# Reading a nanobody interface on an SCP2 domain

The target is an SCP2 sterol-binding domain-containing protein from Actinomycetota, possibly a single domain of a larger protein. The binder is a nanobody of 125 residues.

Target sequence: MTTGTSERRRSPAAAFFDDLAGRGCEPLLKNVSGTIRFDLDDGGRVEHWSVSIDEGDVAVSHSRARADAVIRLAKSTFEGMIGGRVNAMAATLRGELVAEGDLSLMTMFQRVFPGPAGT

Starting nanobody: EVQLVESGGGLVEAGGSLRLSCVASGLTSSIQFMAWFRQVPGQEREFVSHIVRRGRHTYYADSVKGRFTISRDNAKNAMYLQMNELKPDDTAVYYCAATNSNTIYDDDPDDYDFWGQGTQVTVSS

The two are predicted to dock like this:
Amino acid sequence: MTTGTSERRRSPAAAFFDDLAGRGCEPLLKNVSGTIRFDLDDGGRVEHWSVSIDEGDVAVSHSRARADAVIRLAKSTFEGMIGGRVNAMAATLRGELVAEGDLSLMTMFQRVFPGPAGT
Amino acid sequence: EVQLVESGGGLVEAGGSLRLSCVASGLTSSIQFMAWFRQVPGQEREFVSHIVRRGRHTYYADSVKGRFTISRDNAKNAMYLQMNELKPDDTAVYYCAATNSNTIYDDDPDDYDFWGQGTQVTVSS
């Protein structure tokens, strides 16, 4: 296996998590600690992204780790959220996003998403 | 530069328990993930478990889930693998691995930058 991933094509979701982890300490998560797992449904196949945060220091695993909060949604919906096209609250109300566990952790994490574009 | 030294391997009867240790030295503050892999001669290294440096993230291969527990002591720069209910199929050389990368993709050996020399675990029936 190669030691680098720079030549692989990446989905927008994978690029988001890799970029988040590569920033070092994320200021928007400065006082946030915990693990959030995103379960992204891609046509019946579920991808898992586990985000470990320790006072803003972010590490990411493409694995189904134990987490303090689990967020489940379609991969396309997640990619709309990171692109600013989908509002997370609206997706929740439509039943497109299901969240379990530590709600305050999820609320604080949402700060890293761009604001939604107007509809 | 990081050096990893495993210990705690040995011979144990089936159903028994063993605790592996891995001590890291050198520039350990940059390590983000540590892992255990195992290898049977003639086979590829098999992922066993990984743990994040800070926080509560742990992850296990299905074959060991519920029997093995990974833990860390950052003050000692050490990682541990508590192996319970050992089976002959757990016989392997166990390797400690670590990476500075903030992202683990597949828990493939190529995701890890630093490796120990390994410690033999043999489970007799």
């Amino acid at each position: 296996m190669t030691t680098g991933t720079s030549e692989r094509r990446r989905s927008p979701a994978a690029a988001f998590f890799d970029d988040l982890a590569g920033r070092g300490c994320e200021p928007l998560l400065k006082n946030v600690s915990g693990t959030i797992r995103f379960d992204l449904d891609d046509g019946g196949r579920v991808e898992h992204w586990s985000v470990s945060i320790d006072e803003g220091d972010v590490a990411v695993s493409h694995s189904r780790a134990r987490a303090d909060a689990v967020i489940r949604l379609a991969k396309s919906t997640f990619e709309g959220m990171i692109g600013g096209r989908v509002n997370a609250m609206a997706a929740t109300l439509r039943g497109e996003l299901v969240a379990e566990g530590d709600l305050s952790l999820m609320t604080m994490f949402q700060r890293v998403f761009p604001g939604p574009a107007g509809t | 530069e990081v050096q990893l030294v495993e210990s705690g391997g040995g011979l144990v009867e089936a159903g028994g328990s063993l605790r592996l240790s891995c001590v890291a030295s050198g520039l350990t503050s940059s390590i983000q993930f540590m892992a255990w892999f195992r290898q049977v001669p003639g086979q590829e290294r098999e992922f066993v478990s990984h743990i994040v440096r800070r926080g509560r993230h742990t992850y296990y291969a299905d074959s060991v889930k519920g029997r093995f527990t990974i833990s860390r002591d950052n003050a000692k720069n050490a990682m541990y693998l508590q192996m319970n209910e050992l089976k002959p199929d757990d016989t392997a050389v166990y390797y400690c691995a670590a990476t500075n990368s903030n992202t683990i993709y597949d828990d493939d050996p190529d995701d890890y930058d630093f490796w120990g020399q390994g410690t033999q675990v043999t489970v007799s029936s």

The site on the target combines helical residues between Thr5 and Ala21, strand residues including Thr35, Trp49 and Asp57 to Ser61, and loop residues such as His62 to Ala65 and Asp68. Numbering runs sequentially along each chain, without an antibody scheme.

All structures and outcomes here come from computation, and none is measured in an experiment. Each step makes one swap in the parent sequence, meaning the best design so far, and is judged against it. The starting nanobody has no reliably predicted position on the target.

## 1. D106S in CDR3

The swap D106S is predicted to be damaging. It replaces the binder's negatively charged aspartate with a small, neutral serine. Neither version docks convincingly, so there are no contacts to explain the loss. The parent sequence stays as it is.

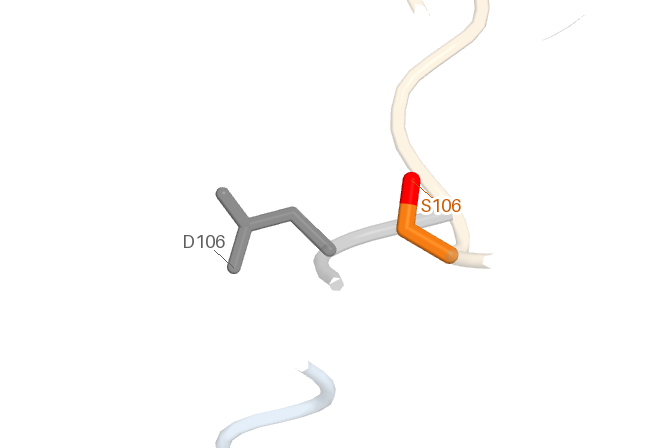
D106S is shown with the old binder laid onto the new pose, the old side chain gray and the new one orange; target residues would be blue, but none is close enough to draw. Each close-up shows one of several predicted models, with close polar atoms joined by dashes; the text goes by what most predictions agree on, which may be fewer bonds.

## 2. Y105H in CDR3

With Y105H, computed binding goes down. Histidine keeps an aromatic ring at this binder position, but is smaller and more polar than tyrosine. Placement is again uncertain for both designs, which leaves the cause open. Tyr105 is retained.

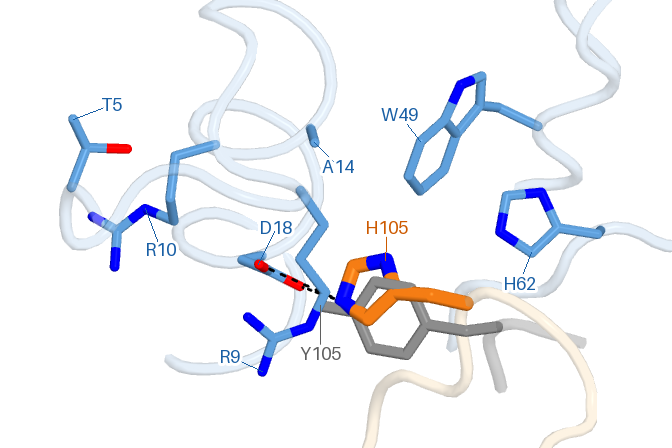
Y105H is shown with nearby target residues, including Arg9, Asp18, Trp49 and His62.

## 3. N102E in CDR3

N102E ranks lower than the parent sequence. The swap lengthens the side chain and turns a neutral amide into an acid. With no trustworthy complex before or after, we cannot tie the result to any target residue. The binder keeps Asn102.

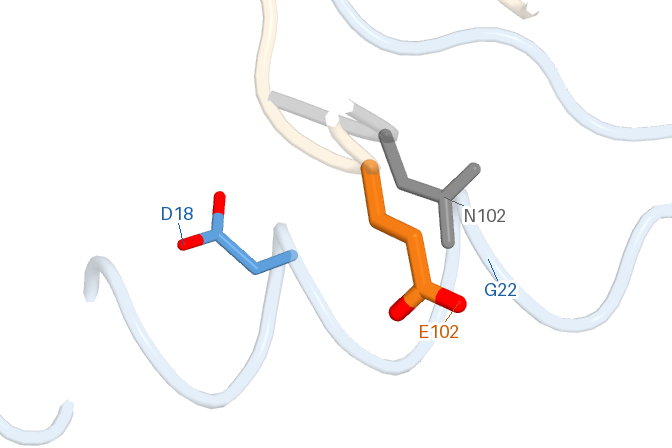
N102E is shown beside target Asp18 and Gly22, with the old binder laid onto the new pose.

## 4. H57Q in CDR2

H57Q is predicted to be advantageous. The histidine version has no dependable pose, whereas the glutamine version settles on the target. Binder Gln57 hydrogen bonds to the backbone of target Ser50 and to target Ser61, and rests against Ala65.

Glutamine carries an amide that can both donate and accept hydrogen bonds at the end of a flexible chain. That combination probably suits a strand surface offering backbone groups and serine hydroxyls. This design becomes the parent sequence.

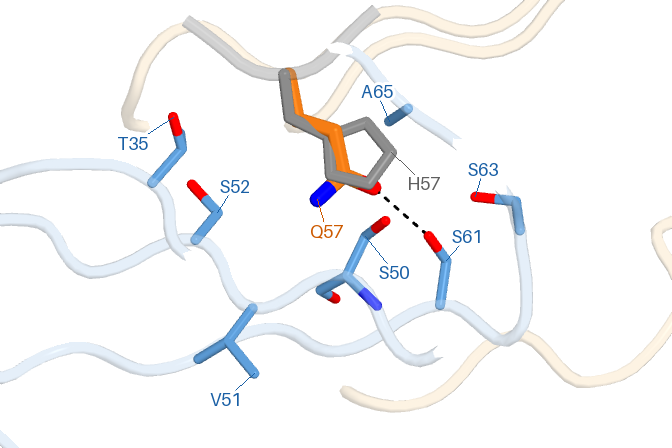
H57Q is shown among target residues including Ser50, Ser52, Ser61 and Ala65.

## 5. R56K in CDR2

R56K brings a predicted loss. In the parent sequence, binder Arg56 forms a salt bridge with target Asp68. With lysine there, the nanobody can no longer be placed with confidence.

Both residues are positive, so charge alone seems insufficient. Arginine reaches farther, and its flat guanidinium group can engage a carboxylate in ways that lysine's amine cannot. Arg56 stays.

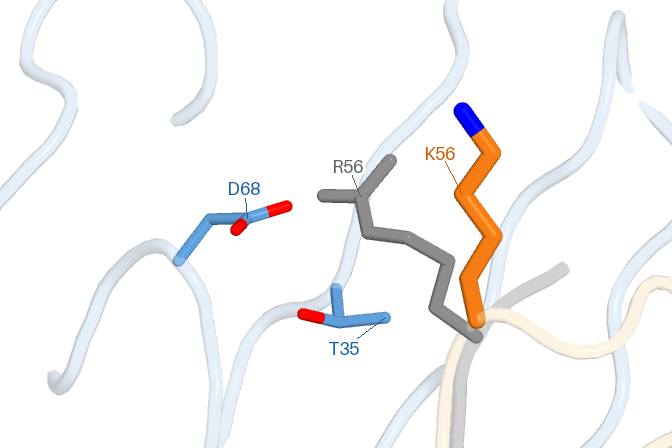
R56K is shown near target Thr35 and Asp68.

## 6. R54M in CDR2

R54M is predicted to be tolerated, ranking about level with the parent sequence. Binder Arg54 lies against target Asp54 and Asp57 and forms salt bridges with them. Methionine keeps only the packing against Asp54. Elsewhere, binder Arg53 picks up a salt bridge to target Asp57, while binder Thr103 loses touch with target Val60.

The neighboring arginine may compensate for the missing charge, a reminder that a modelled salt bridge need not be indispensable. The swap offers no advantage and is not carried forward.

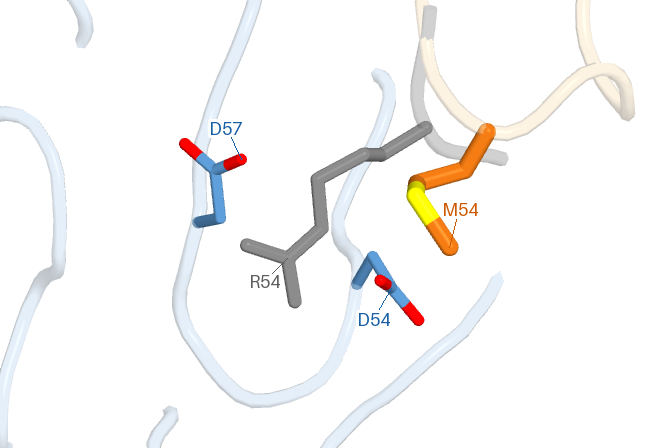
R54M is shown with target Asp54 and Asp57.

## 7. Y59S in CDR2

Computed binding falls sharply with Y59S. Binder Tyr59 leans on Ser63 in the target's loop, and the serine variant has no reliable pose. Serine preserves a hydroxyl but gives up the ring and most of the reach, which suggests that the tyrosine's bulk matters. The parent sequence is unchanged.

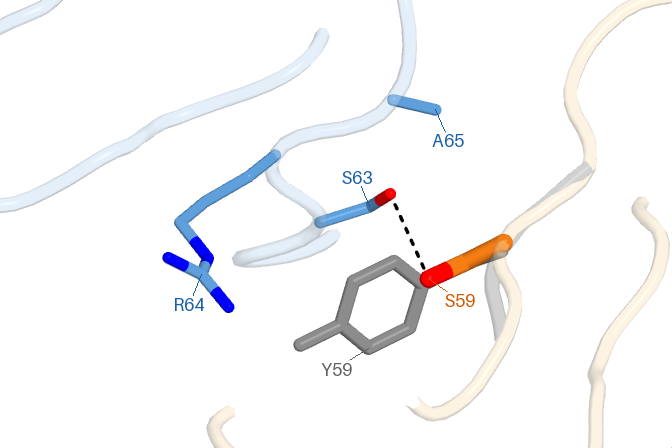
Y59S is shown beside target Ser63, Arg64 and Ala65.

## 8. N102R in CDR3

N102R produces a large predicted gain. Binder Asn102 touches target Ala21 and hydrogen bonds to its backbone, while its own main chain pairs with that of target Val60. Arginine gives up the hydrogen bond to Ala21 but keeps the packing and the main-chain pairing. It adds contact with target Gly24, a salt bridge to Asp57 and a hydrogen bond to the backbone of Val58. Binder Arg54 also gains a hydrogen bond to the backbone of target Asp54.

A long, positive side chain appears able to lie along the helix and still reach the acidic strand. The loss with glutamate in step 3 fits this reading, although that swap has a different parent. The parent sequence now carries H57Q/N102R.

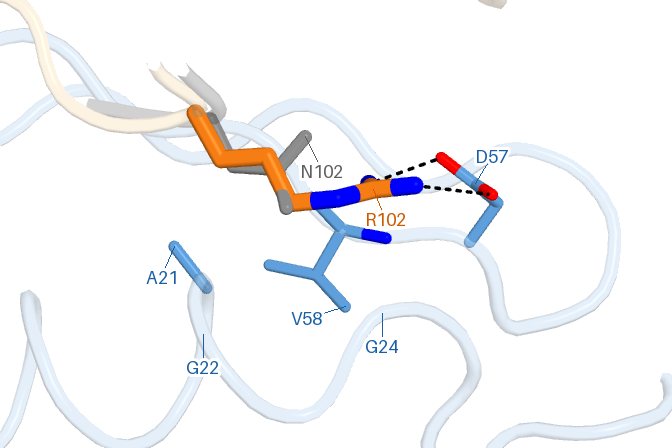
N102R is shown with target Ala21, Gly22, Gly24, Asp57 and Val58.

## 9. D106L in CDR3

D106L is predicted to be severely damaging. Binder Asp106 forms a salt bridge with Arg8 in a target helix, and the leucine variant loses any convincing placement.

Leucine is close to aspartate in size but cannot answer a positive charge. Since neutral serine also ranks lower in step 1, the likely requirement is the carboxylate. Asp106 remains.

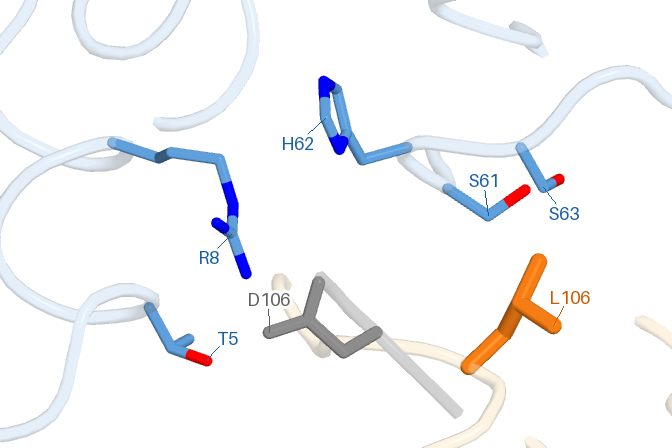
D106L is shown near target Thr5, Arg8 and Ser61 to Ser63, with the variant laid onto the earlier design's pose.

## 10. Y59I in CDR2

The Y59I design ranks far lower. In the current parent sequence, binder Tyr59 spreads across target Ser63, Arg64 and Ala65. Isoleucine still meets Ser63 and Ala65 but misses Arg64. Hydrogen bonds are also lost between binder Gln57 and target Ser61, and between the backbone of binder Tyr105 and target His62.

A hydrophobic side chain is apparently not enough. The broad ring may set how the nanobody sits against this loop, with effects reaching CDR3. The swap is discarded.

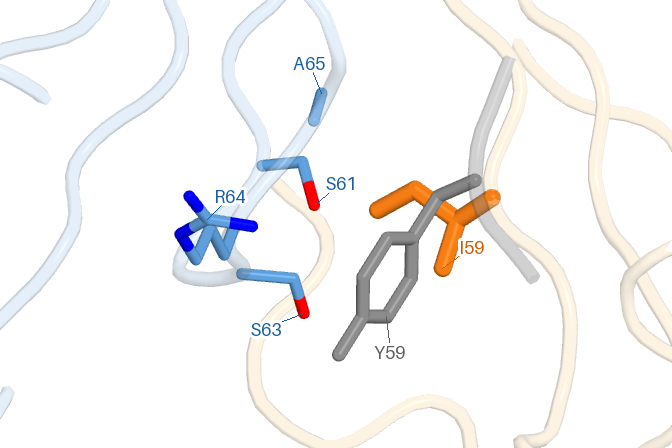
Y59I is shown with target Ser61, Ser63, Arg64 and Ala65.

## 11. Y59D in CDR2

Y59D gives a large predicted loss. Aspartate touches and hydrogen bonds to target Ser63, but gives up the tyrosine's contacts with Arg64 and Ala65. Binder Gln57 shifts its hydrogen bond from target Ser61 to Ser63 and leaves Ala65. Binder Tyr105 now packs against target His62 but loses its backbone hydrogen bond to it.

One might expect an acid to pair with target Arg64, yet no salt bridge appears. Serine, isoleucine and aspartate all lack a long, flat surface, the simplest explanation for their shared outcome. Tyr59 is kept.

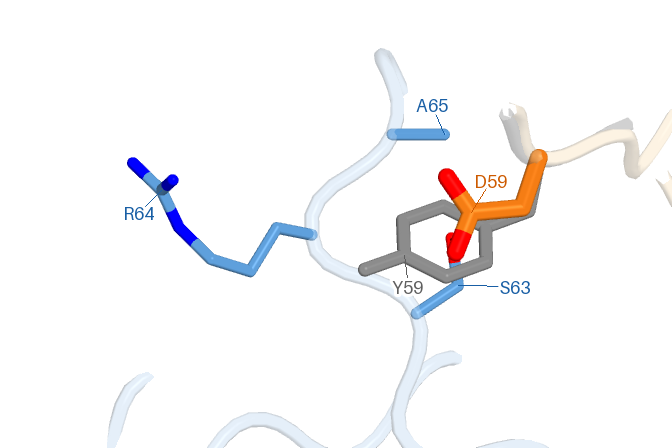
Y59D is shown next to target Ser63, Arg64 and Ala65.

## 12. Q57F in CDR2

With Q57F, computed binding drops steeply. Phenylalanine lies against target Ser52, but the glutamine's hydrogen bonds to the Ser50 backbone and Ser61 disappear, as does its contact with Ala65. Binder Arg56 loses its salt bridge to target Asp68, and the backbone of binder Tyr105 loses its bond to target His62.

Histidine also ranks below glutamine here, so this spot seems to prefer a slender polar side chain to a rigid ring. Gln57 stays.

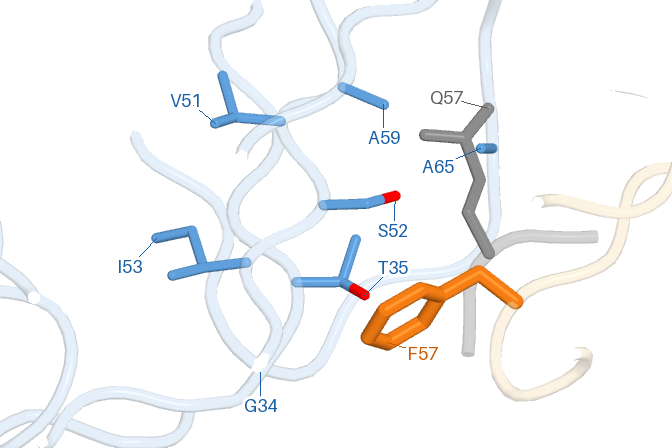
Q57F is shown among target residues including Thr35, Ser52, Ala59 and Ala65.

## 13. G55V in CDR2

G55V ranks far below the parent sequence. Binder Gly55 only grazes target Ser52 and Asp54, whereas valine presses against both. Binder Phe33 gains contact with target Ser61, and binder Gln57 reaches target Thr35 and the Arg66 backbone. However, the hydrogen bonds from binder Arg54 to the target Asp54 backbone and from binder Gln57 to target Ser61 are lost, along with the salt bridge between binder Arg56 and target Asp68.

Extra packing can therefore come at a price. Glycine probably permits a close approach or a loop shape that branched valine disturbs. It is retained.

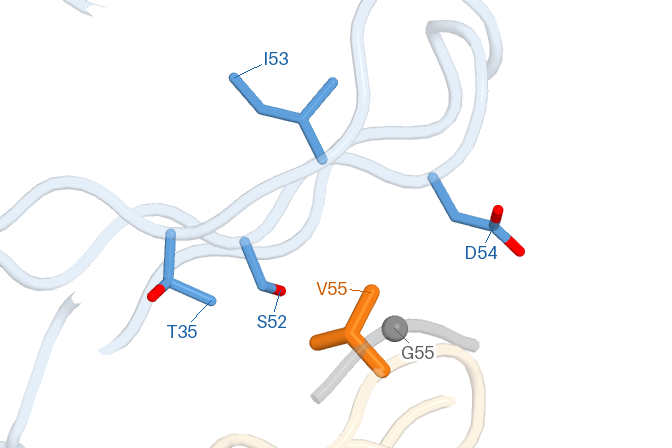
G55V is shown with target Thr35, Ser52, Ile53 and Asp54.

## 14. R56N in CDR2

R56N is predicted to be damaging. The short, neutral asparagine merely brushes target Thr35, and the arginine's salt bridge to Asp68 is gone. A new hydrogen bond from the backbone of binder Arg54 to target Ser52 does not appear to compensate.

Taken with the lysine result, this suggests that the position needs both arginine's charge and its geometry. The parent sequence keeps Arg56.

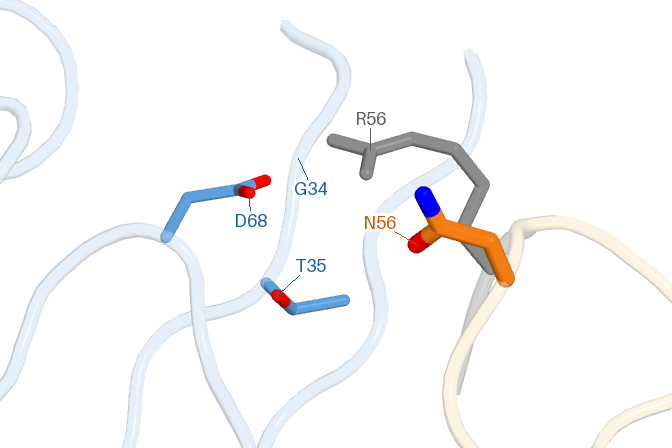
R56N is shown near target Gly34, Thr35 and Asp68.

## 15. T103I in CDR3

Computed binding goes up with T103I. Binder Thr103 hydrogen bonds to target Asp18 and touches Val60. Isoleucine forfeits that bond but packs against target Phe17, Asp18, Trp49 and Val60.

Both side chains branch at the beta carbon, but isoleucine is larger and nonpolar. Covering the largely hydrophobic patch between helix and strands seems to be worth more than the hydrogen bond. The swap is carried forward.

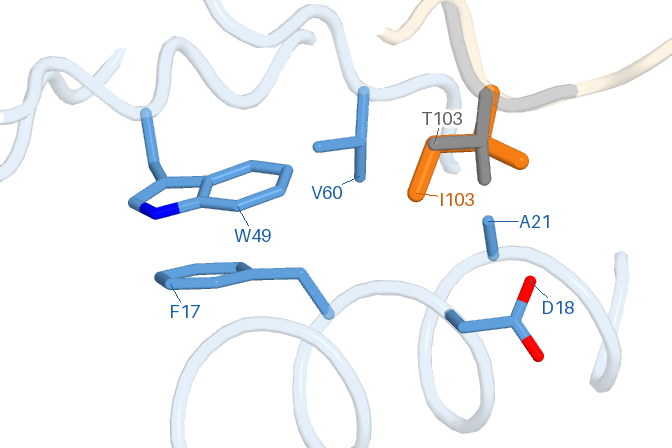
T103I is shown with target Phe17, Asp18, Ala21, Trp49 and Val60.

## The resulting design

The best design overall is H57Q/N102R/T103I. It ranks far higher than the start, and its interface is predicted with confidence.

Final nanobody: EVQLVESGGGLVEAGGSLRLSCVASGLTSSIQFMAWFRQVPGQEREFVSHIVRRGRQTYYADSVKGRFTISRDNAKNAMYLQMNELKPDDTAVYYCAATNSRIIYDDDPDDYDFWGQGTQVTVSS

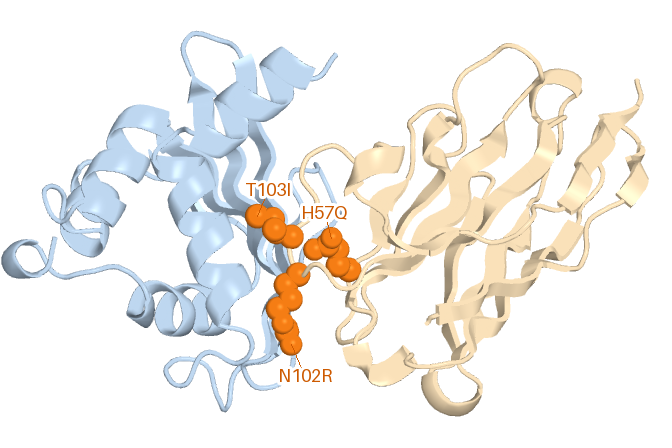
The final complex shows the target in pale blue and the binder in pale orange, with the side chains that differ from the start as orange spheres.

## What this target wants from a binder

The predictions favor an interface carried by CDR3 and CDR2. In CDR3, binder Arg102 and Ile104 pair their backbones with the target at Val60 and His62. Around this pairing, position 102 favors a long positive side chain reaching target Asp57, and position 103 a hydrophobic one against Phe17, Trp49 and Val60. Binder Tyr105 packs against target Arg9 and Trp49 and hydrogen bonds to Asp18, while position 106 favors an acid facing target Arg8.

In CDR2, the predictions favor glycine at 55, arginine at 56 for target Asp68, glutamine at 57 for target Ser50 and Ser61, and tyrosine at 59 across the target's Ser63 to Ala65 loop. Binder position 54 seems more forgiving, tolerating methionine in the one background tested.

They argue against bulk at binder position 55, lysine or asparagine at 56, a ring at 57, smaller nonaromatic residues at 59, an acid at 102, histidine at 105 and loss of the charge at 106.